A histidine in a surface loop, with a second histidine nearby, marks this site on a Rieske (2Fe-2S) domain-containing protein from Pseudomonadota. The binder is an antibody Fv, numbered sequentially along each chain. All structures and changes in binding here come from computation, not experiment.

Target: MHQACAFARLCKAGDVADGQAIKVEKNGLTLAVFNIQGEYFVTNDTCTHGPGSLSEGYIEGDVVECDFHNGSFNIKTGEVVAPPCMIPLKTYKTRVEDGEVSIEIDGE

Starting design: VH: EVQLVESGGGLVQPKGSLKLSCATSGFTFSEYRMHWVRQAPGKDLEWVARIRSKSNGGATYYAASVKDRITISRDDSQSMLYLEMNSLRSEDTAMYYCVREDPPRLKYYESFWGQGTTLTVSS VL: EIQMTQTTSSLSASLGDRVTISCRASQDIVITVNWYQQQPDGAVKLLIYYSSNLASGVPSRFSGSGSGTDYSLTITNLEQEDIATYFCQQIYTNYYTFGGGTKLEIK

Computed backbone of the complex, before any changes:
Amino acid sequence: MHQACAFARLCKAGDVADGQAIKVEKNGLTLAVFNIQGEYFVTNDTCTHGPGSLSEGYIEGDVVECDFHNGSFNIKTGEVVAPPCMIPLKTYKTRVEDGEVSIEIDGE
Amino acid sequence: EVQLVESGGGLVQPKGSLKLSCATSGFTFSEYRMHWVRQAPGKDLEWVARIRSKSNGGATYYAASVKDRITISRDDSQSMLYLEMNSLRSEDTAMYYCVREDPPRLKYYESFWGQGTTLTVSS
Amino acid sequence: EIQMTQTTSSLSASLGDRVTISCRASQDIVITVNWYQQQPDGAVKLLIYYSSNLASGVPSRFSGSGSGTDYSLTITNLEQEDIATYFCQQIYTNYYTFGGGTKLEIK
Repeated sequence: MHQACAFARLCKAGDVADGQAIKVEKNGLTLAVFNIQGEYFVTNDTCTHGPGSLSEGYIEGDVVECDFHNGSFNIKTGEVVAPPCMIPLKTYKTRVEDGEVSIEIDGE
Repeated sequence: EVQLVESGGGLVQPKGSLKLSCATSGFTFSEYRMHWVRQAPGKDLEWVARIRSKSNGGATYYAASVKDRITISRDDSQSMLYLEMNSLRSEDTAMYYCVREDPPRLKYYESFWGQGTTLTVSS
Repeated sequence: EIQMTQTTSSLSASLGDRVTISCRASQDIVITVNWYQQQPDGAVKLLIYYSSNLASGVPSRFSGSGSGTDYSLTITNLEQEDIATYFCQQIYTNYYTFGGGTKLEIK
């Protein structure tokens, strides 16, 4: 009954410099891919307060600040760090294999 | 101890130029956002310009009243903040404060203000 | 630009009183409001951040509240040192604005 989860490939690990993010559009999703000290994290790109883009945002440590308003999130957990953001950011289970960054997508 | 010391104020003629400085100590300057706030005699506080840390992209923001005439900058190696002002007008006459802004990752929020330096644009 | 309005430019109150200073934003700013105290000599310090959080070293007789467009600073048990001008500030966007200030005098 249970089927293995599929992974969608997003980018090469080398496309994202340490402390930076890129925007990736894949399978109808608009995603932000972060490199934090050699670890990769993926979230929705759109700030939950809107209309800011998190891949264009400002990163300090594990925190990204929206590029339009001063709200912020924890990159690893999606939890709100500062207002005006009030709704957690969706995060994705991420895998790096053979230099490629992928996320788990829900089958159903 | 956190210290912010403004300097470079004085009397200037209209259309002149001036560069304000803020010498900082007692904290890791490169990790902090900084801004300038001014207050004309007997008037309200007015935010002037803001600069993010260089690790946070070093982006700059200006009040509409001063855009295109004023440049905020920082020298992290010397722990110095600057405000370069051109095409000065009488309405630029004010006390100018250097202000440290806490980064979003801190558990608490503090704001440190310098004593200010006075710019007077002669009429 | 987001405007911050303090309709009361000055207040007079007695020692020991409770006063409330109001600040209205031109749009919803989702608690992104700071409050500052400016002493008569010009010195400025932060009192309240994000609408209701007390800054380090500030007496507990200061408090802040509000949401949406309407914010306030409350001072209880007024003391002589509270003679100052009080400013609200929005930090909702990258472009900050201050309210016009409310001068507090002890009668």

Heavy-chain S55 grazes target I59 and E60, light-chain I31 rests on target P83, and light-chain Y92 hydrogen-bonds to target H49 and N70 while packing against H49, H69 and P84. Can heavy-chain S55P + light-chain I31K + Y92F out-bind the starting design?

Prediction: No, it falls far short. No reliable pose emerges, so contacts cannot explain why.

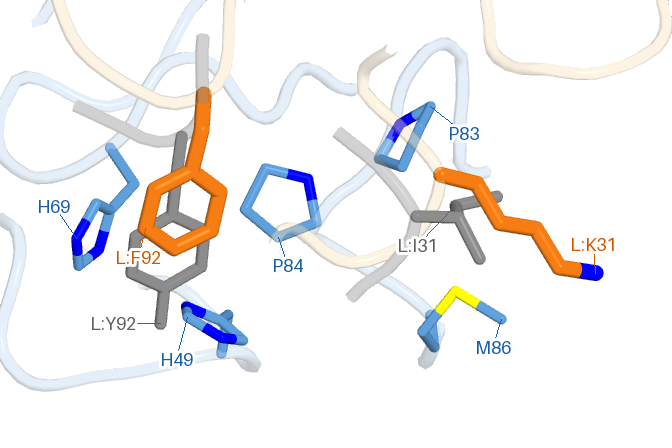
Light-chain Y92F + I31K near target H49, H69 and P83, with old side chains gray, new ones orange and target residues blue. Each close-up shows one of several predicted models, with close polar atoms joined by dashes; some don't hold up in repeat predictions, and the text doesn't count them.

Suppose heavy-chain R52G + light-chain Y92L + Y96N were present. R52 lies against target Y58 and salt-bridges E65, Y92 meets the histidines, and Y96 brushes N70. Would binding be poorer?

Prediction: Yes, much poorer. The pose is again uncertain, plausibly because two large contacting side chains shrink together.

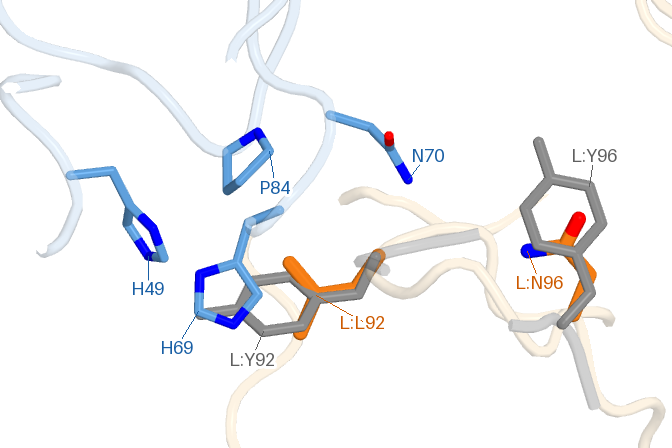
Light-chain Y92L + Y96N near target H49, H69 and N70.

Heavy-chain P104, in CDR-H3, only skims target E60, E65, S72 and V81, while light-chain Y50 rests on P83. Is heavy-chain P104L + light-chain Y50W a tighter or looser binder?

Prediction: Tighter. L104 packs against target Y58, E60 and E65, and W50 covers A82 as well as P83. Both probably bury more surface, though their shares cannot be separated. This mutant becomes the best design so far.

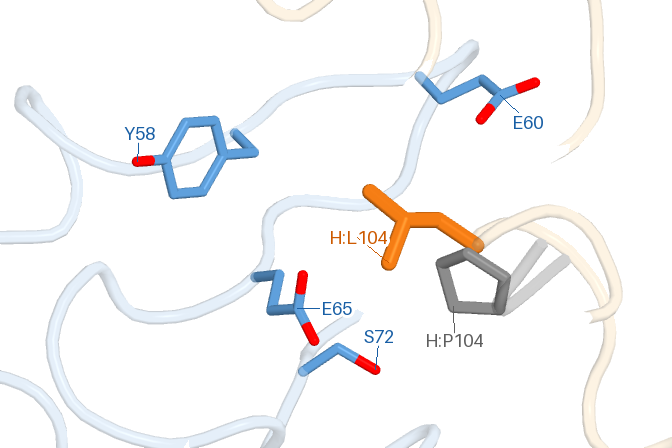
Heavy-chain P104L near target Y58, E60 and E65.

What is the expected effect of heavy-chain K107R + light-chain V30A + I91V + Y96F? K107 grazes target V81, V30 packs on P84 and M86, I91 bonds to N70 through its backbone, and Y96 brushes N70.

Prediction: Diminished binding. A30 no longer reaches target M86, R107 finds no lasting contact, and heavy-chain L104 trades Y58 for V63. Thinner packing may be the cost.

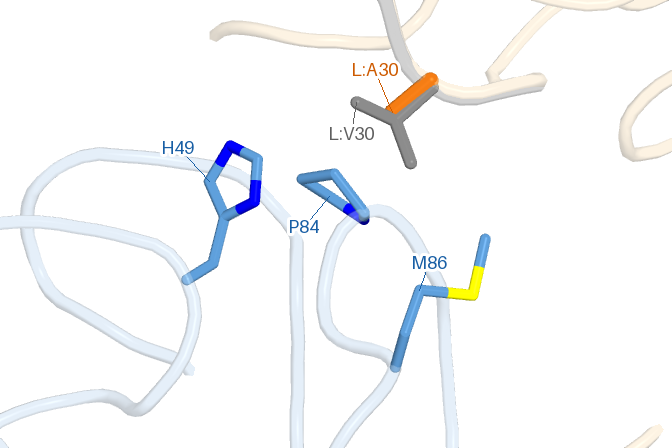
Light-chain V30A near target P84 and M86.

Would binding be better or worse after heavy-chain L104A + L106V + light-chain Y92F + Y96T? L104 covers target Y58, E60 and E65, L106 skims V81, Y92 bonds to H49, and Y96 skims N70.

Prediction: Worse. A104 keeps only target E60, F92 lacks the hydroxyl that bonds to H49, and T96 loses touch. New heavy-chain contacts with E60 apparently do not compensate.

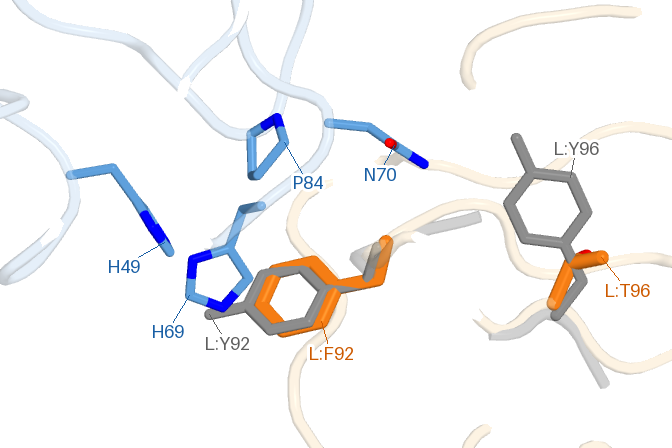
Light-chain Y92F + Y96T near target H49, H69 and N70.

Heavy-chain R33 salt-bridges target E65, heavy-chain R50 grazes N70, and light-chain Y92 lies against both histidines. How, does heavy-chain R33P + R50G + light-chain Y92E change binding?

Prediction: It erodes binding severely. P33 and G50 make no lasting contact, and E92 loses target H49. Removing two positive charges and adding a negative one probably suits this acidic site poorly.

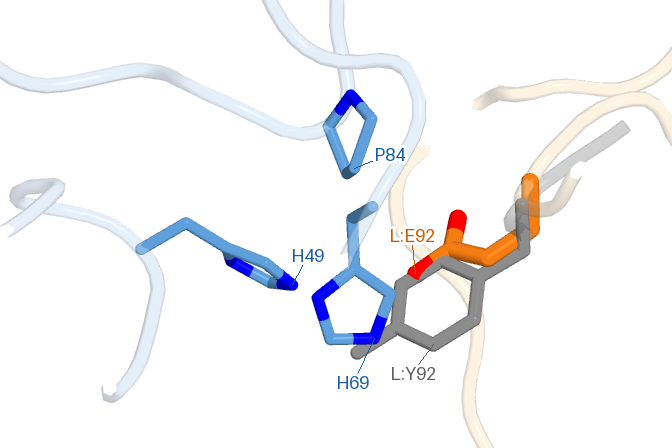
Light-chain Y92E near target H49, H69 and P84.

Light-chain T32 sits on target P83 and P84, and Y92 shares P84. Can light-chain T32P + Y92D out-bind the best design so far?

Prediction: No, it falls far short, with no trustworthy pose. Proline may distort CDR-L1, and aspartate cannot supply a ring's broad surface.

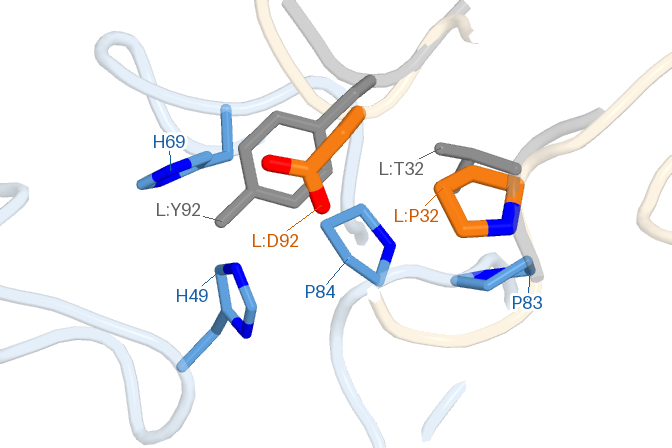
Light-chain Y92D + T32P near target H49, H69, P83 and P84.

Suppose heavy-chain R33K + L104N + light-chain I31N + Y92F were present. The old residues respectively contact target E65, the Y58/E60/E65 patch, P83 and the histidines. Would binding be poorer?

Prediction: Yes, much poorer. K33 keeps the salt bridge, but both asparagines give up their packing and F92 loses the hydrogen bond to target H49. Polar side chains seem poor substitutes for this leucine and isoleucine.

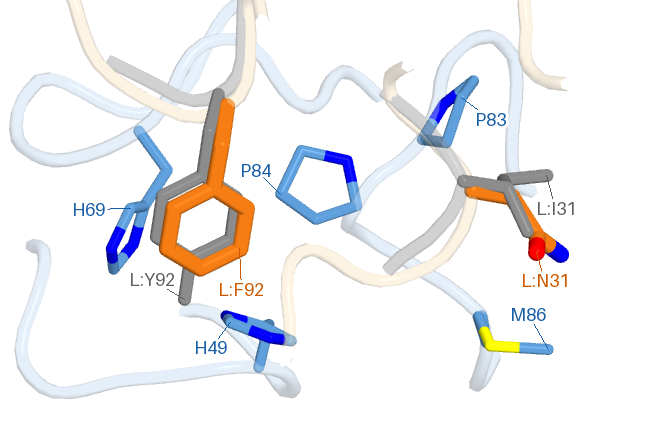
Light-chain Y92F + I31N near target H49, H69 and P83.

Light-chain V30 covers target P84 and M86, Y92 engages H49, and N94 skims D67, F68 and N70. Is light-chain V30I + Y92L + N94L tighter or looser than the best design so far?

Prediction: Looser. I30 keeps its contacts and L94 stays peripheral, but L92 loses target H49 altogether, the likeliest cause.

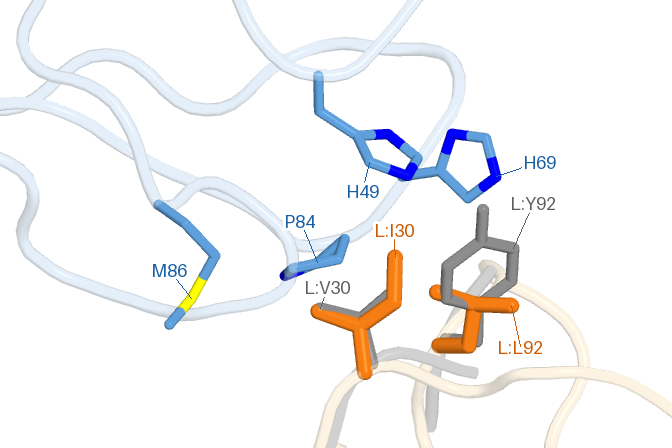
Light-chain Y92L + V30I near target H49, P84 and M86.

What is the expected effect of heavy-chain E31D + K107N + light-chain N94Q + Y96F? These positions only graze the target, respectively at E60, V81, the D67 loop and N70.

Prediction: Essentially none. All four replacements remain marginal, and new heavy-chain hydrogen bonds from R50 to target N70 and N56 to E60 bring no evident gain. The mutant is set aside.

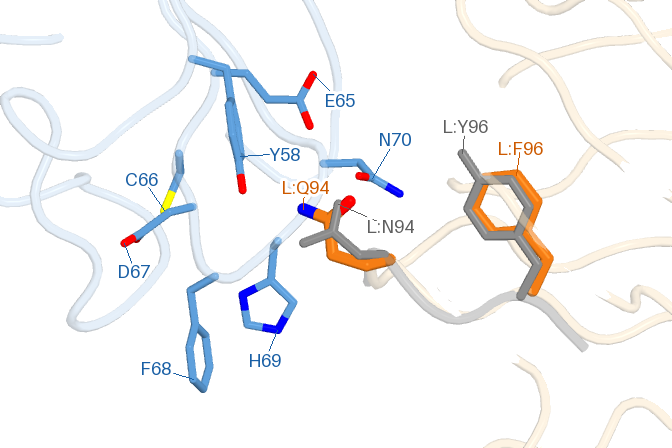
Light-chain N94Q + Y96F near target D67, F68 and N70.

Heavy-chain R105 packs against target V63, light-chain V30 covers P84 and M86, and light-chain T93 bonds to N70 through its backbone. Would binding be better or worse after heavy-chain R105K + light-chain V30I + T93N?

Prediction: Neither, it should be similar. K105 shifts to target E60, while I30 and N93 preserve their contacts, as befits conservative edits. None is kept.

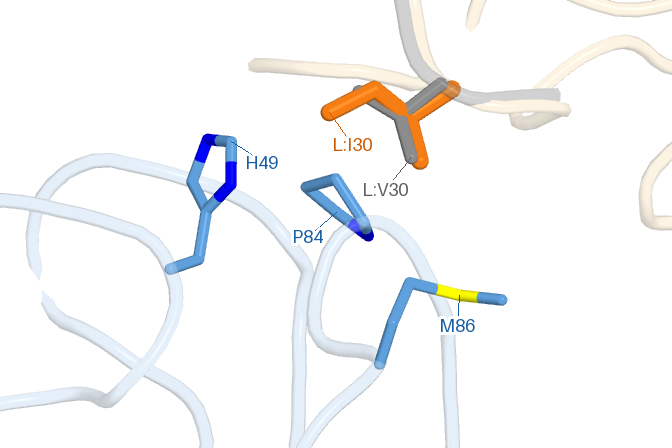
Light-chain V30I near target P84 and M86.

How does heavy-chain P103G + L104F + R105L + light-chain Y96L change binding? P103 skims target E60, L104 covers Y58, E60 and E65, R105 meets V63, and Y96 brushes N70.

Prediction: It erodes binding. L105 packs on target E60 and V63, but G103 and F104 hold no contact. The ring may fit badly, or glycine may loosen the loop.

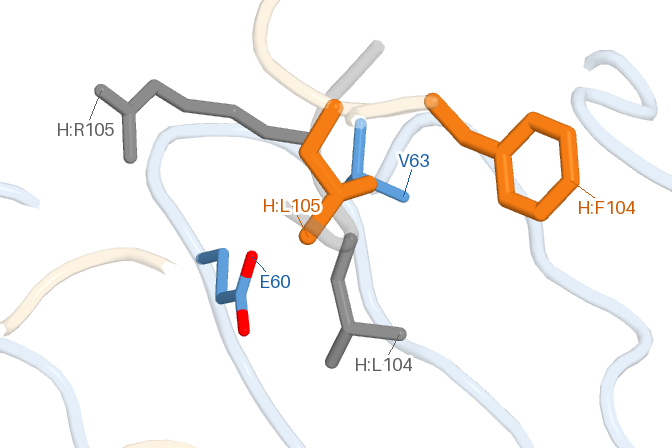
Heavy-chain L104F + R105L near target E60 and V63, with the old binder laid onto the new pose.

Heavy-chain R50 grazes target N70 and R105 meets V63, while light-chain I31 and W50 share P83. Can heavy-chain R50K + R105Q + light-chain I31Y + W50Y out-bind the best design so far?

Prediction: No, it falls short. The edited positions keep their partners and Y31 adds target M86, though heavy-chain L104 leaves Y58. These contacts offer no clear explanation.

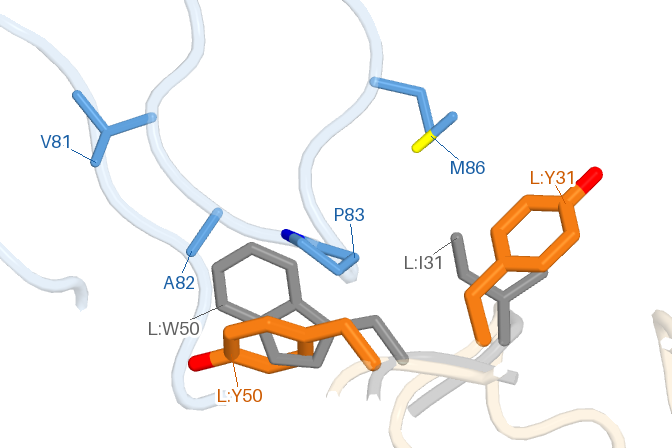
Light-chain W50Y + I31Y near target A82, P83 and M86.

Suppose heavy-chain L106I + light-chain I31M + T32R + T93D were present. L106 skims target V81, I31 and T32 rest on P83, and T93 bonds to N70. Would binding be poorer?

Prediction: Yes, much poorer. R32 bonds to the backbone of target N70 and P83, but M31 moves from P83 to M86, light-chain V30 loses M86, and light-chain I91 loses N70. The long arginine may crowd its neighbours.

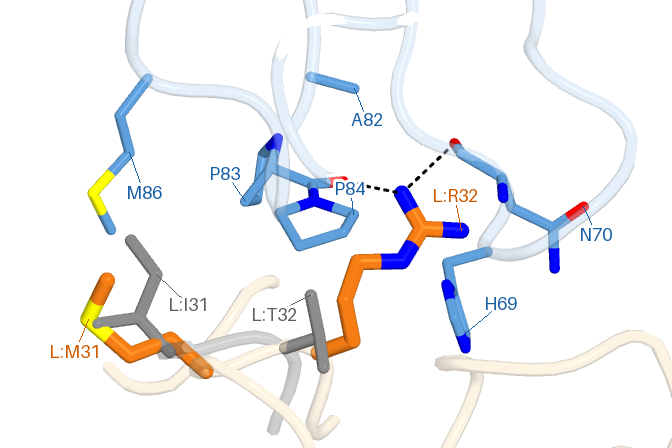
Light-chain T32R + I31M near target N70, P83 and M86.

Heavy-chain R52 contacts target Y58 and E65, heavy-chain N56 contacts Y58 and bonds to the I59 backbone, and light-chain I31 meets P83. Is heavy-chain R52N + N56F + light-chain I31V tighter or looser?

Prediction: Looser. V31 keeps target P83, and F56 packs on Y58, I59 and E60 but forfeits the hydrogen bond. N52 seems too short to reach E65 and only grazes Y58.

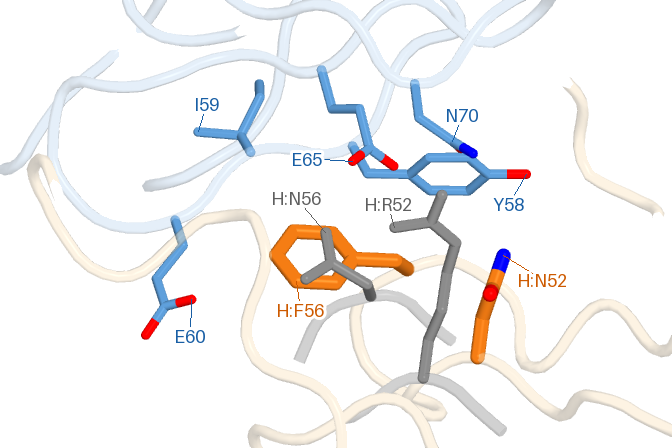
Heavy-chain N56F + R52N near target Y58, I59 and E65.

What is the expected effect of heavy-chain L104V + light-chain Y92F, where L104 covers target Y58, E60 and E65 and Y92 bonds to H49?

Prediction: Diminished binding. V104 reaches only target E65, F92 packs without bonding to H49, and heavy-chain N56 loses its bond to I59. Even small trims appear costly, though either edit could be responsible.

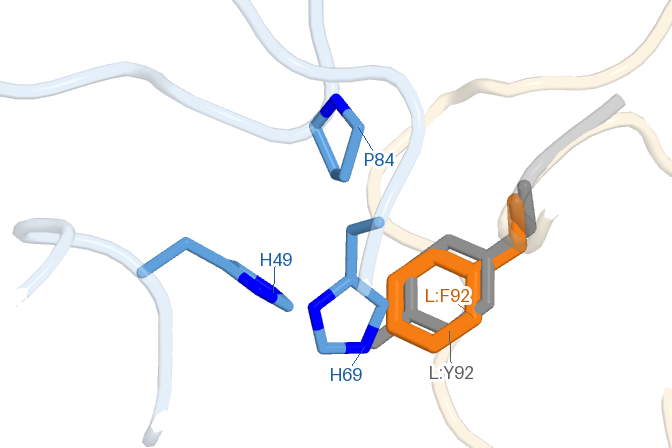
Light-chain Y92F near target H49, H69 and P84.

Heavy-chain R52 salt-bridges target E65 beside Y58, heavy-chain R105 meets V63, and light-chain T93 bonds to N70. Would binding be better or worse after heavy-chain R52Y + R105F + light-chain T93E?

Prediction: Better. Y52 packs on target Y58 and hydrogen-bonds to E65, suggesting that reach and a polar tip matter more here than charge. F105 lies on E60 and G61, E93 keeps the backbone bond, and heavy-chain R33 again pairs with E60. All three edits join the best design so far.

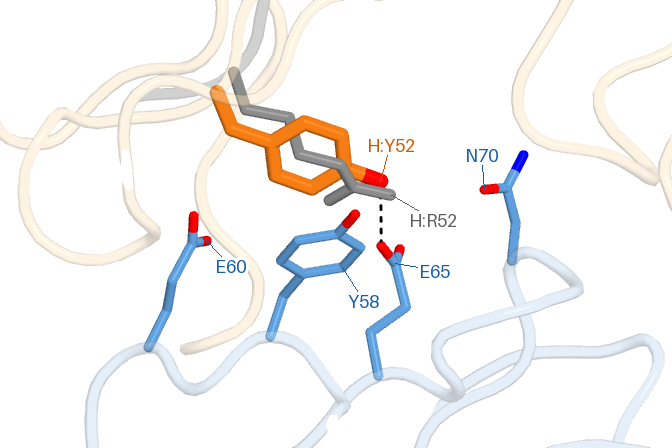
Heavy-chain R52Y near target Y58, E60 and E65.

Heavy-chain E31 and D102 have no lasting target contact, light-chain V30 covers P84 and M86, and light-chain N94 skims the D67 loop. How does heavy-chain E31D + D102L + light-chain V30T + N94Q change binding?

Prediction: It boosts binding. T30 keeps its packing, Q94 bonds to the target D67 backbone, and heavy-chain K107 gains a salt bridge with D62. L102 makes no contact, but shedding a negative charge near an acidic surface may help. All four edits are kept.

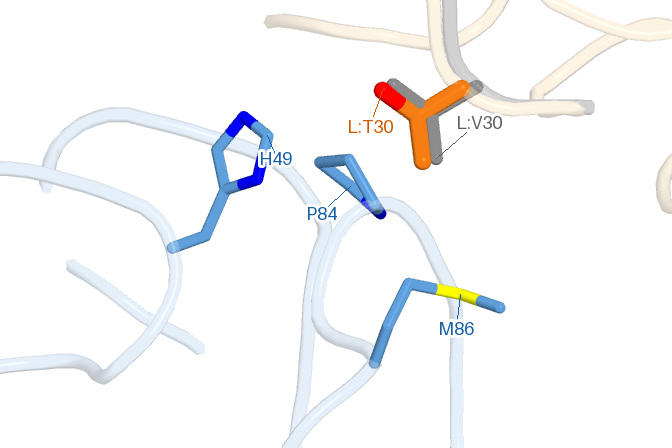
Light-chain V30T near target P84 and M86.

This mutant is the overall best, predicted to bind far better than the start, with a confidently modelled interface.

Final design: VH: EVQLVESGGGLVQPKGSLKLSCATSGFTFSDYRMHWVRQAPGKDLEWVARIYSKSNGGATYYAASVKDRITISRDDSQSMLYLEMNSLRSEDTAMYYCVRELPLFLKYYESFWGQGTTLTVSS VL: EIQMTQTTSSLSASLGDRVTISCRASQDITITVNWYQQQPDGAVKLLIYWSSNLASGVPSRFSGSGSGTDYSLTITNLEQEDIATYFCQQIYEQYYTFGGGTKLEIK

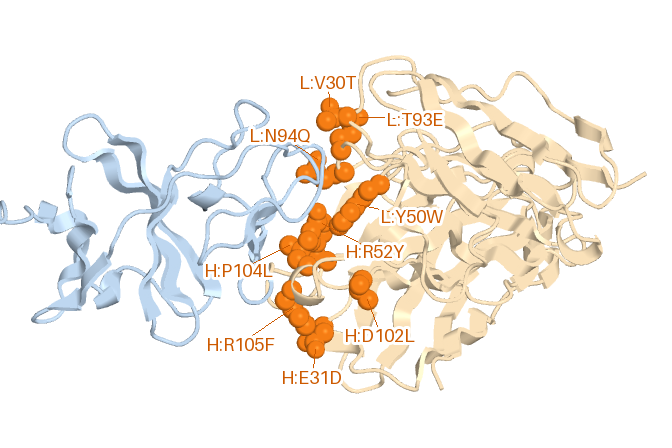
The final complex, with the target pale blue, the binder pale orange and side chains that differ from the start as orange spheres.

The predictions favor tyrosine at light-chain 92, packing on target H49 and H69 and offering them a hydroxyl. Every mutant replacing it fares worse, although each carries other edits. Target residues A82, P83, P84 and M86 suit compact side chains at light-chain 30 to 32 and tryptophan at light-chain 50, while N70 takes backbone bonds from CDR-L3.

Along the target's acidic strands, the predictions favor heavy-chain R33 and K107 for salt bridges, Y52 and N56 for packing with hydrogen bonds, and L104 and F105 for nonpolar cover. They argue against short side chains at heavy-chain 52, replacing heavy-chain L104, and proline or arginine at light-chain 32.